Biochemist: The target is a bacterial anti-sigma factor antagonist.

Target sequence: MQQITTGDFQVIDNCLMIRLPEEIDHHGAGIICENADKYLLREDVGNVVFDFENTRFMDSSGIGLIMGRYRKISCFGGRVYAIHVDRQIQKIFRLSGLNKIVEVLES

Starting nanobody sequence: QVQLQESGGGLVQAGGSLRLSCAVSGITVSIYNMYWYRQAPGKQRELVAIIFPSGSTYYADSAKGRFTISRDNTKNTVYLQMDNLKPEDTAVYYCNADQYDYNYWGQGTQVTVSS

Structure prediction before any mutation:
């Protein structure tokens, strides 16, 4: 089973791991933002990892979600990473400028 | 034009209280995620409190039980009530509004807590 409509959240070491849903639209992006930001209040959370394993589609709301979290985590001196980034998502990263602020990790 | 203007900072003795205000124009505070951050000299900026459009509030461990974030939608203003202040609360406090693509910051207000 693969689809989670509002994301899945887990803290591992100093990273907030966010498993993104199959499609990221305006409604889902808002829920993910609110849930993610609650974790940013924790002292032991200094970085964010976005997991695209299940993600097939992302619109401007999804781009904004990621960019907005980058701006917030940068206030802490932290970094934003992405894993399971396929060719289609990498193209979106390049066209949107996310490739300049998100560190793509090999998986 | 979006503007966030913090006020209410100042010098206070340990154990005292201050109420910070963030007056907002150009956006409606009730539909944005609203945050208070602080930055002490030589330290990284840290998130202190959040109020969501729903009215739900969340706090950093350092603020729980002492700070209260609130919102007045009629005045389009967000507040941070700070009680039982400690020298380690000394910092510039910033108001922040966020909604996906939109991110706005105030200029900050200095809070100094003397021992």
């Amino acid at each position: 089973m693969q689809q989670i409509t509002t994301g899945d959240f887990q803290v591992i070491d100093n990273c907030l791991m966010i498993r993104l849903p199959e499609e990221i639209d305006h409604h889902g992006a808002g829920i993910i933002c609110e849930n993610a930001d609650k974790y940013l209040l924790r002292e032991d959370v200094g970085n964010v990892v976005f997991d695209f394993e299940n993600t097939r589609f992302m619109d401007s709301s999804g781009i904004g979600l990621i960019m907005g979290r980058y701006r917030k985590i940068s206030c802490f001196g932290g970094r934003v990473y992405a894993i399971h980034v396929d060719r289609q998502i990498q193209k979106i990263f390049r066209l949107s400028g996310l490739n300049k602020i998100v560190e793509v990790l090999e998986s | 034009q979006v503007q966030l203007q913090e006020s209410g900072g100042g010098l206070v003795q340990a154990g005292g209280s201050l109420r910070l205000s963030c007056a907002v124009s150009g956006i409606t505070v009730s539909i944005y995620n609203m945050y208070w951050y602080r930055q002490a000299p030589g330290k990284q900026r840290e998130l202190v409190a959040i109020i969501f459009p729903s009215g739900s509030t969340y706090y950093a461990d350092s603020a729980k039980g002492r700070f209260t974030i609130s919102r007045d939608n009629t005045k389009n203003t967000v507040y941070l009530q700070m009680d039982n202040l400690k020298p380690e609360d000394t910092a510039v406090y910033y108001c922040n509004a966020d909604q996906y693509d939109y991110n706005y910051w105030g200029q900050g207000t200095q809070v100094t807590v003397s021992s």

Structural biologist: All structures and outcomes here are computed predictions, unverified by measurement.

Biochemist: Does the binder substitution F52W leave binding unchanged?

Structural biologist: No, predicted binding goes down. In the binder's CDR2 loop, F52 rests against E34 and K38 on a target helix. With tryptophan there, the nanobody has no reliable placement, perhaps because the larger ring fits poorly. The starting sequence remains the working design.

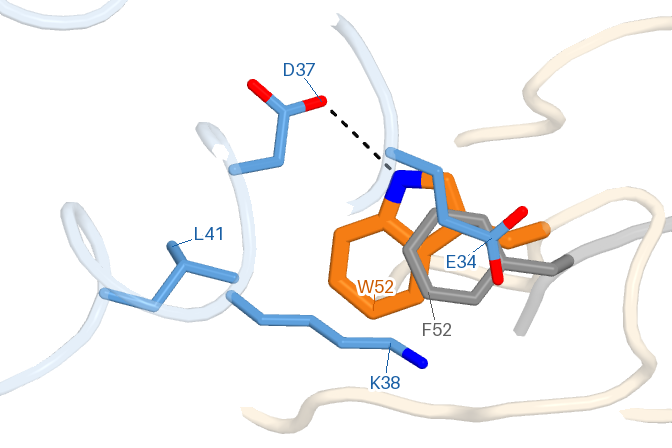
Binder substitution F52W, with the old side chain gray, the new one orange, and target residues E34, D37, K38 and L41 blue. The close-ups each come from a single predicted structure, whose polar contacts are dashed; some don't hold up in repeat predictions, and the text doesn't count them.

Biochemist: How would you describe the impact of N33H/Y58L/N96Q/D101Q on binding?

Structural biologist: Negative, the predictions suggest, so the set is dropped. Originally, binder Y58 lies against target K38 and binder N96 hydrogen-bonds to target K72, while the binder's N33 and D101 only graze the surface. The variant's arrangement is uncertain, and no single substitution can be blamed.

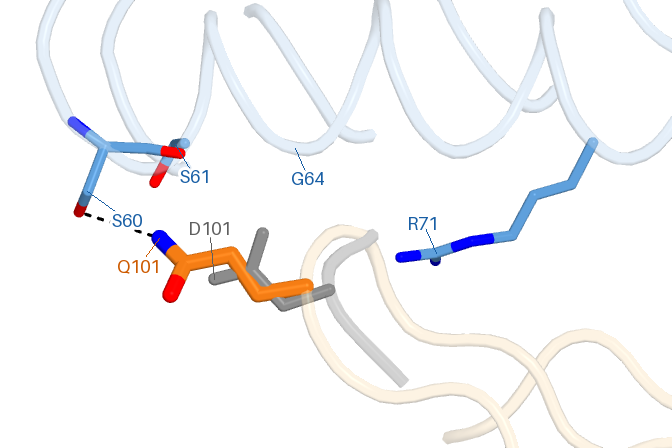
Binder substitution D101Q with target S60, S61, G64 and R71.

Biochemist: True or false: F52L would cost the binder some of its binding to the target.

Structural biologist: False; predicted binding is about the same. Leucine keeps the contact with target E34 but loses K38, while binder Y100 gains a hydrogen bond to target H26 and contact with target S61. A smaller hydrophobic side chain apparently suffices, but it brings no advantage, and F52 stays.

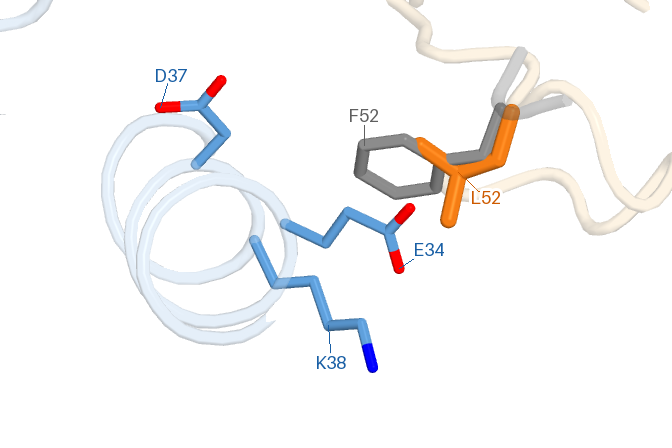
Binder substitution F52L with target E34, D37 and K38.

Biochemist: Does Y35N/N96D/Y100R/D101E leave binding unchanged?

Structural biologist: No, computed binding falls sharply, and no credible complex emerges. In the working design, which stands, Y35 in CDR1 hydrogen-bonds to target D37, and both it and binder N96 meet target K72. Y100 in CDR3 covers target H26, A29, G30 and C33. Losing both rings could be costly, though this trial cannot separate that from the added charges.

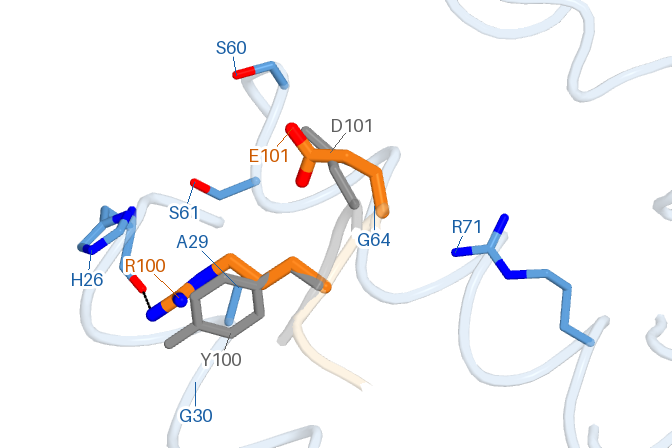
Binder substitutions Y100R/D101E with target H26, A29, G30, S60, G64 and R71.

Biochemist: How would you describe the impact of Y58S/D101F?

Structural biologist: Strongly positive in the predictions, and this becomes the working design. In CDR3, D101 hardly reached the target, whereas F101 settles against target S60, I63, G64 and M67. That largely nonpolar stretch of helix should suit a ring better than a carboxylate, with glycine leaving room for a close approach.

Meanwhile, binder S58 only brushes target K38 and L41, and binder Y37 and N96 lose their hydrogen bonds to target K72, although binder D98 gains a salt bridge to target R71. The new ring is a plausible explanation, but neither substitution is tested alone.

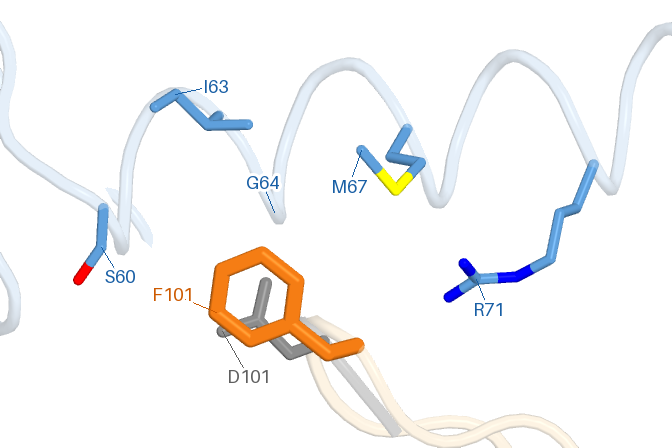
Binder substitution D101F with target S60, I63, G64, M67 and R71.

Biochemist: True or false: F52S/S58A/D98S/Y102L would cost the binder some binding.

Structural biologist: True, a large loss is predicted, and the set is discarded. It removes the F52 ring from target E34, D37 and K38, along with the D98 charge that pairs with target R71 and K72. Binder S58 and Y102 make only marginal contact, so they seem less likely culprits, but there is no dependable structure to check.

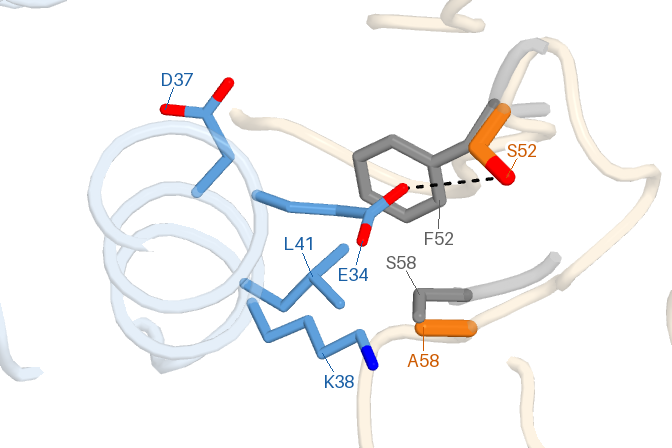
Binder substitutions F52S/S58A with target E34, D37, K38 and L41.

Biochemist: Does Y35R leave binding unchanged?

Structural biologist: No, modelled binding drops steeply, so Y35 stays. This tyrosine hydrogen-bonds to target D37 and lies against both D37 and K72. Arginine might seem a good partner for the aspartate, but it would also bring positive charge near the lysine and remove the ring. That is an inference, since the variant cannot be placed with confidence.

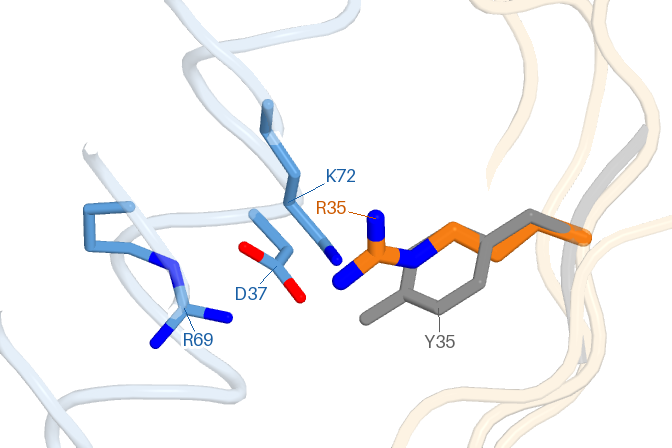
Binder substitution Y35R, laid onto the earlier design's pose, with target D37, R69 and K72.

Biochemist: What impact would S56Y/Y59V/Y100R/F101I have on binding?

Structural biologist: A very negative one is expected, with no clear binding mode, so none is kept. Binder S56 and Y59 sit at the fringe, but Y100 leans on target H26 and F101 covers the patch around target I63. Replacing both CDR3 rings may undo that packing. Both sets containing Y100R so far fare badly, though neither isolates it.

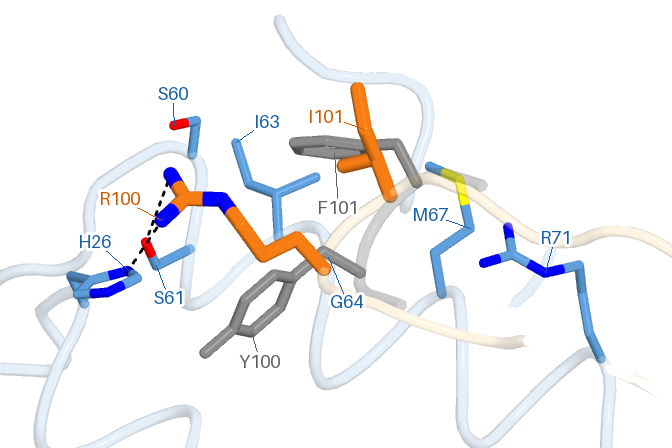
Binder substitutions Y100R/F101I with target H26, S60, I63, G64, M67 and R71.

Biochemist: True or false: S58H/D98I would weaken binding to the target.

Structural biologist: True, much of the predicted binding is lost, and the working design stands. Isoleucine cannot replace the salt bridges from binder D98 to target R71 and K72, which suggests this basic patch needs an acidic partner. The variant's position is unresolved, and a histidine near target K38 and L41 could also contribute.

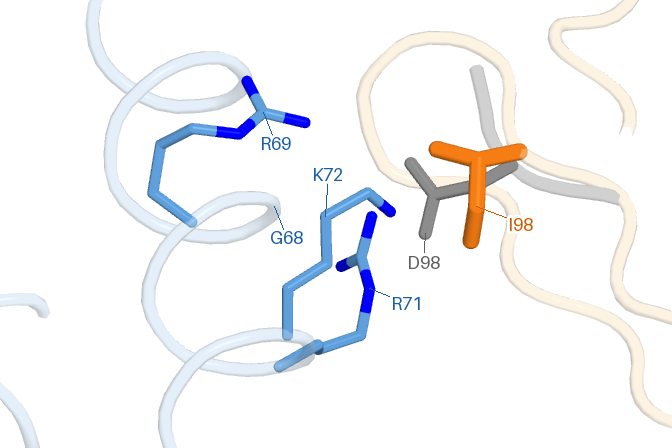
Binder substitution D98I, laid onto the earlier design's pose, with target G68, R69, R71 and K72.

Biochemist: Does Y100F leave binding unchanged?

Structural biologist: Yes, essentially unchanged in the predictions. Phenylalanine keeps the contact with target H26 and the backbone hydrogen bond to target R71, and also reaches target A29 and G30. Binder D98 gains a salt bridge to target R69. The hydroxyl appears dispensable, but the added contacts bring no clear benefit, and this variant is not adopted.

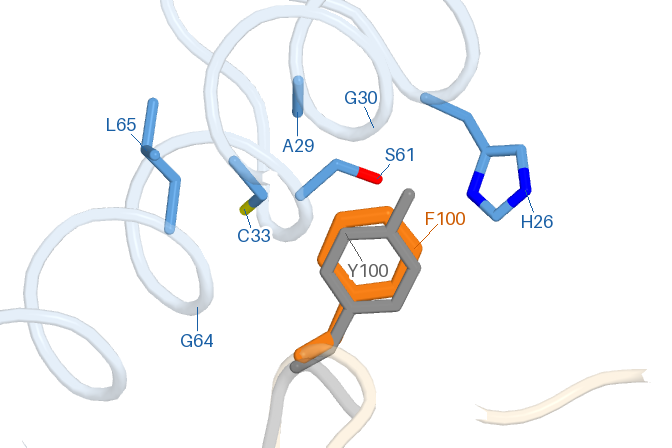
Binder substitution Y100F with target H26, A29, G30, C33 and S61.

Biochemist: How would you describe the impact of S58W/Y59V?

Structural biologist: Strongly negative, as computed, and the pair is dropped. Both CDR2 residues only skim target L41, with S58 also near target K38, so lost contacts do not explain it. Tryptophan may be too bulky for this edge, even though the starting tyrosine fitted, but no trustworthy complex is available to show that.

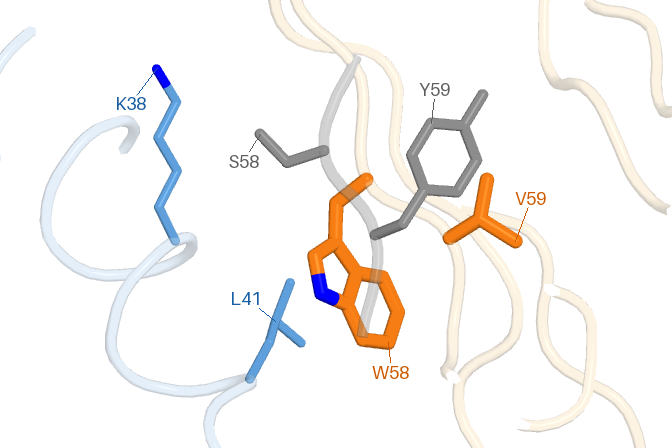
Binder substitutions S58W/Y59V with target K38 and L41.

Biochemist: True or false: S58L/F101S/Y102W/N103Y would cost the binder some binding.

Structural biologist: True, the predicted loss is large, with no settled orientation on the target. Serine is too small and polar to cover target I63 and M67 as binder F101 does. Bulkier replacements for binder Y102 and N103 might also crowd target R71. Their effects cannot be separated from each other or from S58L, and all are discarded.

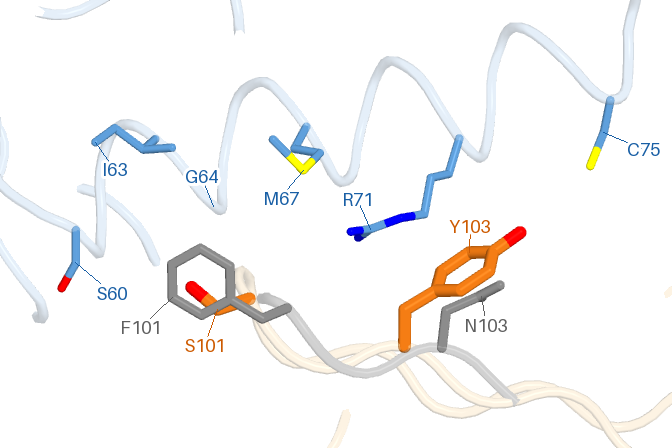
Binder substitutions F101S/N103Y with target S60, I63, G64, M67, R71 and C75.

Biochemist: Does Y59N leave binding unchanged?

Structural biologist: Yes, expected binding is about the same. Tyrosine and asparagine alike make only glancing contact with target L41, so this ring probably contributes little to the interface. The working design keeps Y59.

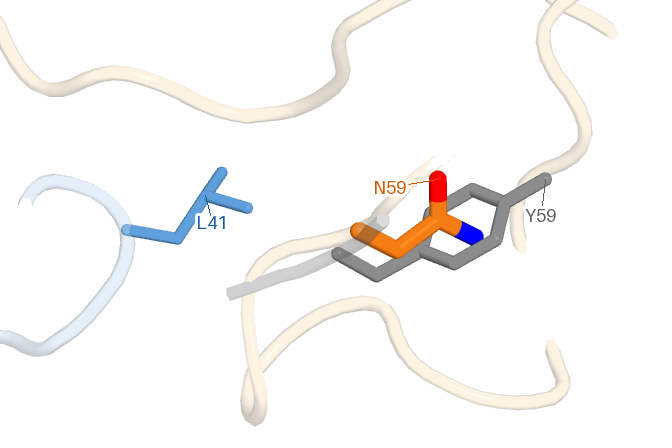
Binder substitution Y59N with target L41.

Biochemist: How would you describe the impact of N33Y/Y59V/F101V/Y102E?

Structural biologist: Negative, by prediction, so the set is not kept. Binder Y33 gains contact with target C33, while binder V59 and E102 remain peripheral. However, V101 merely grazes target M67 and R71 where phenylalanine covered the helix, and binder Y100 loses its packing against target H26. Valine may be too short, though the other substitutions could share the blame.

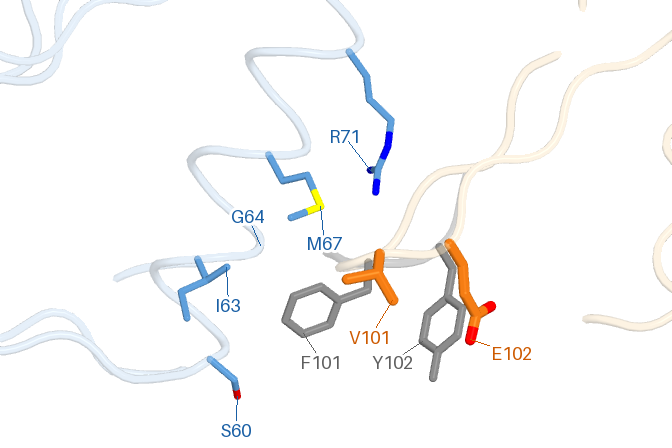
Binder substitutions F101V/Y102E with target S60, I63, G64, M67 and R71.

Biochemist: True or false: F52K/F101E would reduce binding to the target.

Structural biologist: True, modelled binding falls a long way, and no convincing complex forms. Lysine could in principle pair with target E34 or D37, but target K38 is also close. Glutamate would put a charge against nonpolar target I63 and M67. Either mismatch could matter, and both phenylalanines stay.

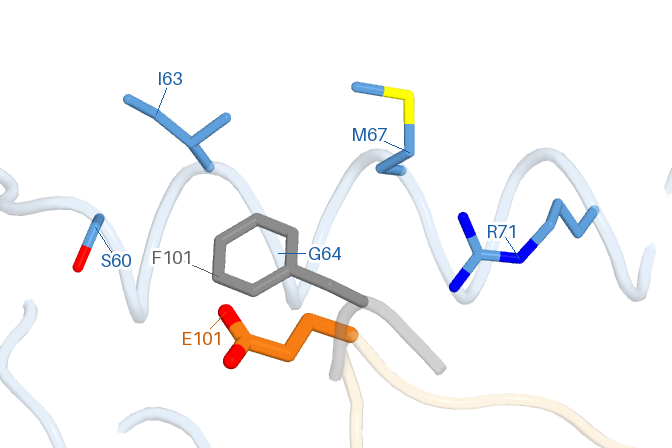
Binder substitution F101E with target S60, I63, G64, M67 and R71.

Biochemist: Does D98E leave binding unchanged?

Structural biologist: No, predicted binding goes up, and E98 joins the working design. This CDR3 residue keeps its salt bridge to target K72 and switches from target R71 to R69. Binder Y37 and N96 regain their hydrogen bonds to target K72, and the backbone hydrogen bond to target R71 passes from binder Y100 to F101. Some packing by binder Y37 and F52 is lost, but glutamate's extra reach probably places the same charge more favorably.

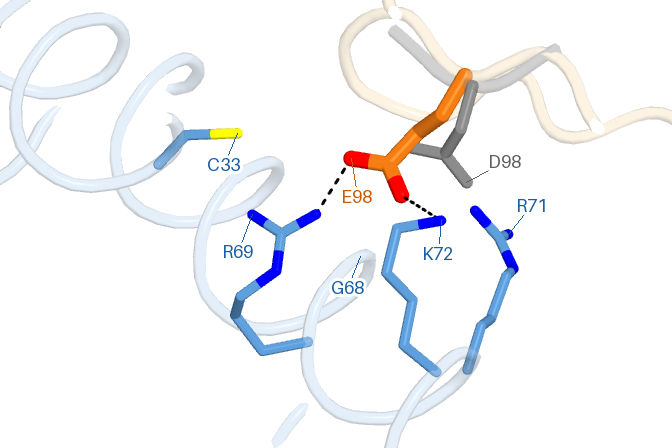
Binder substitution D98E with target C33, G68, R69, R71 and K72.

Biochemist: How would you describe the impact of P53D/T57I/Y100F/Y102D?

Structural biologist: Positive, according to the predictions, and the whole set is carried forward. Binder F100 gives up the tyrosine's hydrogen bond to target H26 but nestles against target H26, A29 and S61. Binder D102 just reaches target R71, a compatible charge.

In CDR2, positions 53 and 57 make no lasting target contact before or after, yet binder S54 gains a hydrogen bond to target E34 and binder F52 again meets target D37. The loop may sit differently. Y100F alone was neutral in an earlier background, and no single substitution can take the credit here.

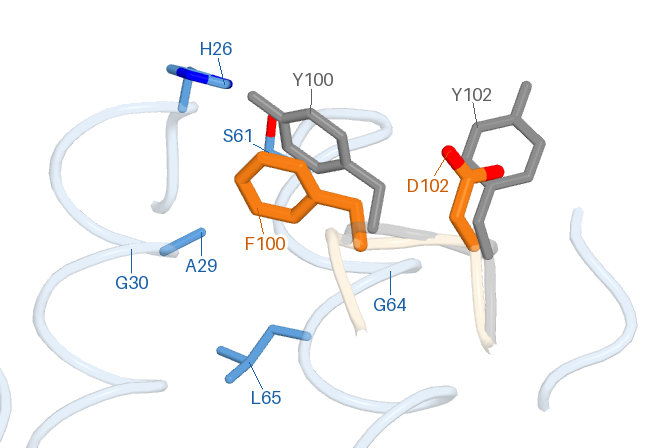
Binder substitutions Y100F/Y102D with target H26, A29, G30, S61, G64 and L65.

Biochemist: Which design is best overall?

Structural biologist: The one carrying P53D/T57I/Y58S/D98E/Y100F/D101F/Y102D. It has a confidently modelled interface and is predicted to bind far better than the start.

Final sequence: QVQLQESGGGLVQAGGSLRLSCAVSGITVSIYNMYWYRQAPGKQRELVAIIFDSGSISYADSAKGRFTISRDNTKNTVYLQMDNLKPEDTAVYYCNAEQFFDNYWGQGTQVTVSS

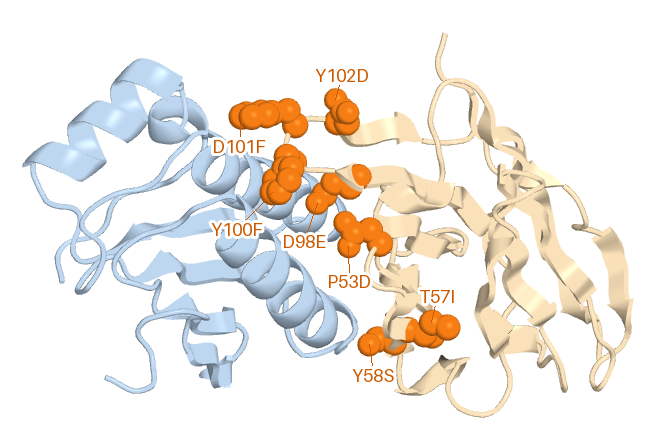
The whole final complex, with the target pale blue, the binder pale orange, and side chains that differ from the start as orange spheres.

Biochemist: So what does this target want from a binder?

Structural biologist: The predictions favor a CDR3 that combines aromatic packing with a well-placed acid. That means phenylalanine at binder position 101 against target S60, I63 and G64, and phenylalanine or tyrosine at 100 against target H26, although position 101 is only ever changed alongside others. At binder position 98, glutamate is preferred to aspartate for pairing with target R69 and K72, while binder Y37 and N96 hydrogen-bond to that same lysine.

They also favor keeping binder Y35 against target D37 and K72, and a moderately sized hydrophobic residue, phenylalanine or leucine, at binder position 52 beside target E34. Binder L47 and I50 cover the area around target L41, and binder Q44 and W105 meet target F76 and C75, respectively, but alternatives there are untested. Serine suffices at binder position 58, and 59 tolerates asparagine.

The clearest things to avoid in the binder are arginine at 35 and tryptophan at 52. With less certainty, because the evidence comes from combined substitutions, the predictions also disfavor losing the acid at 98, arginine at 100, smaller or charged residues at 101, and tryptophan at 58.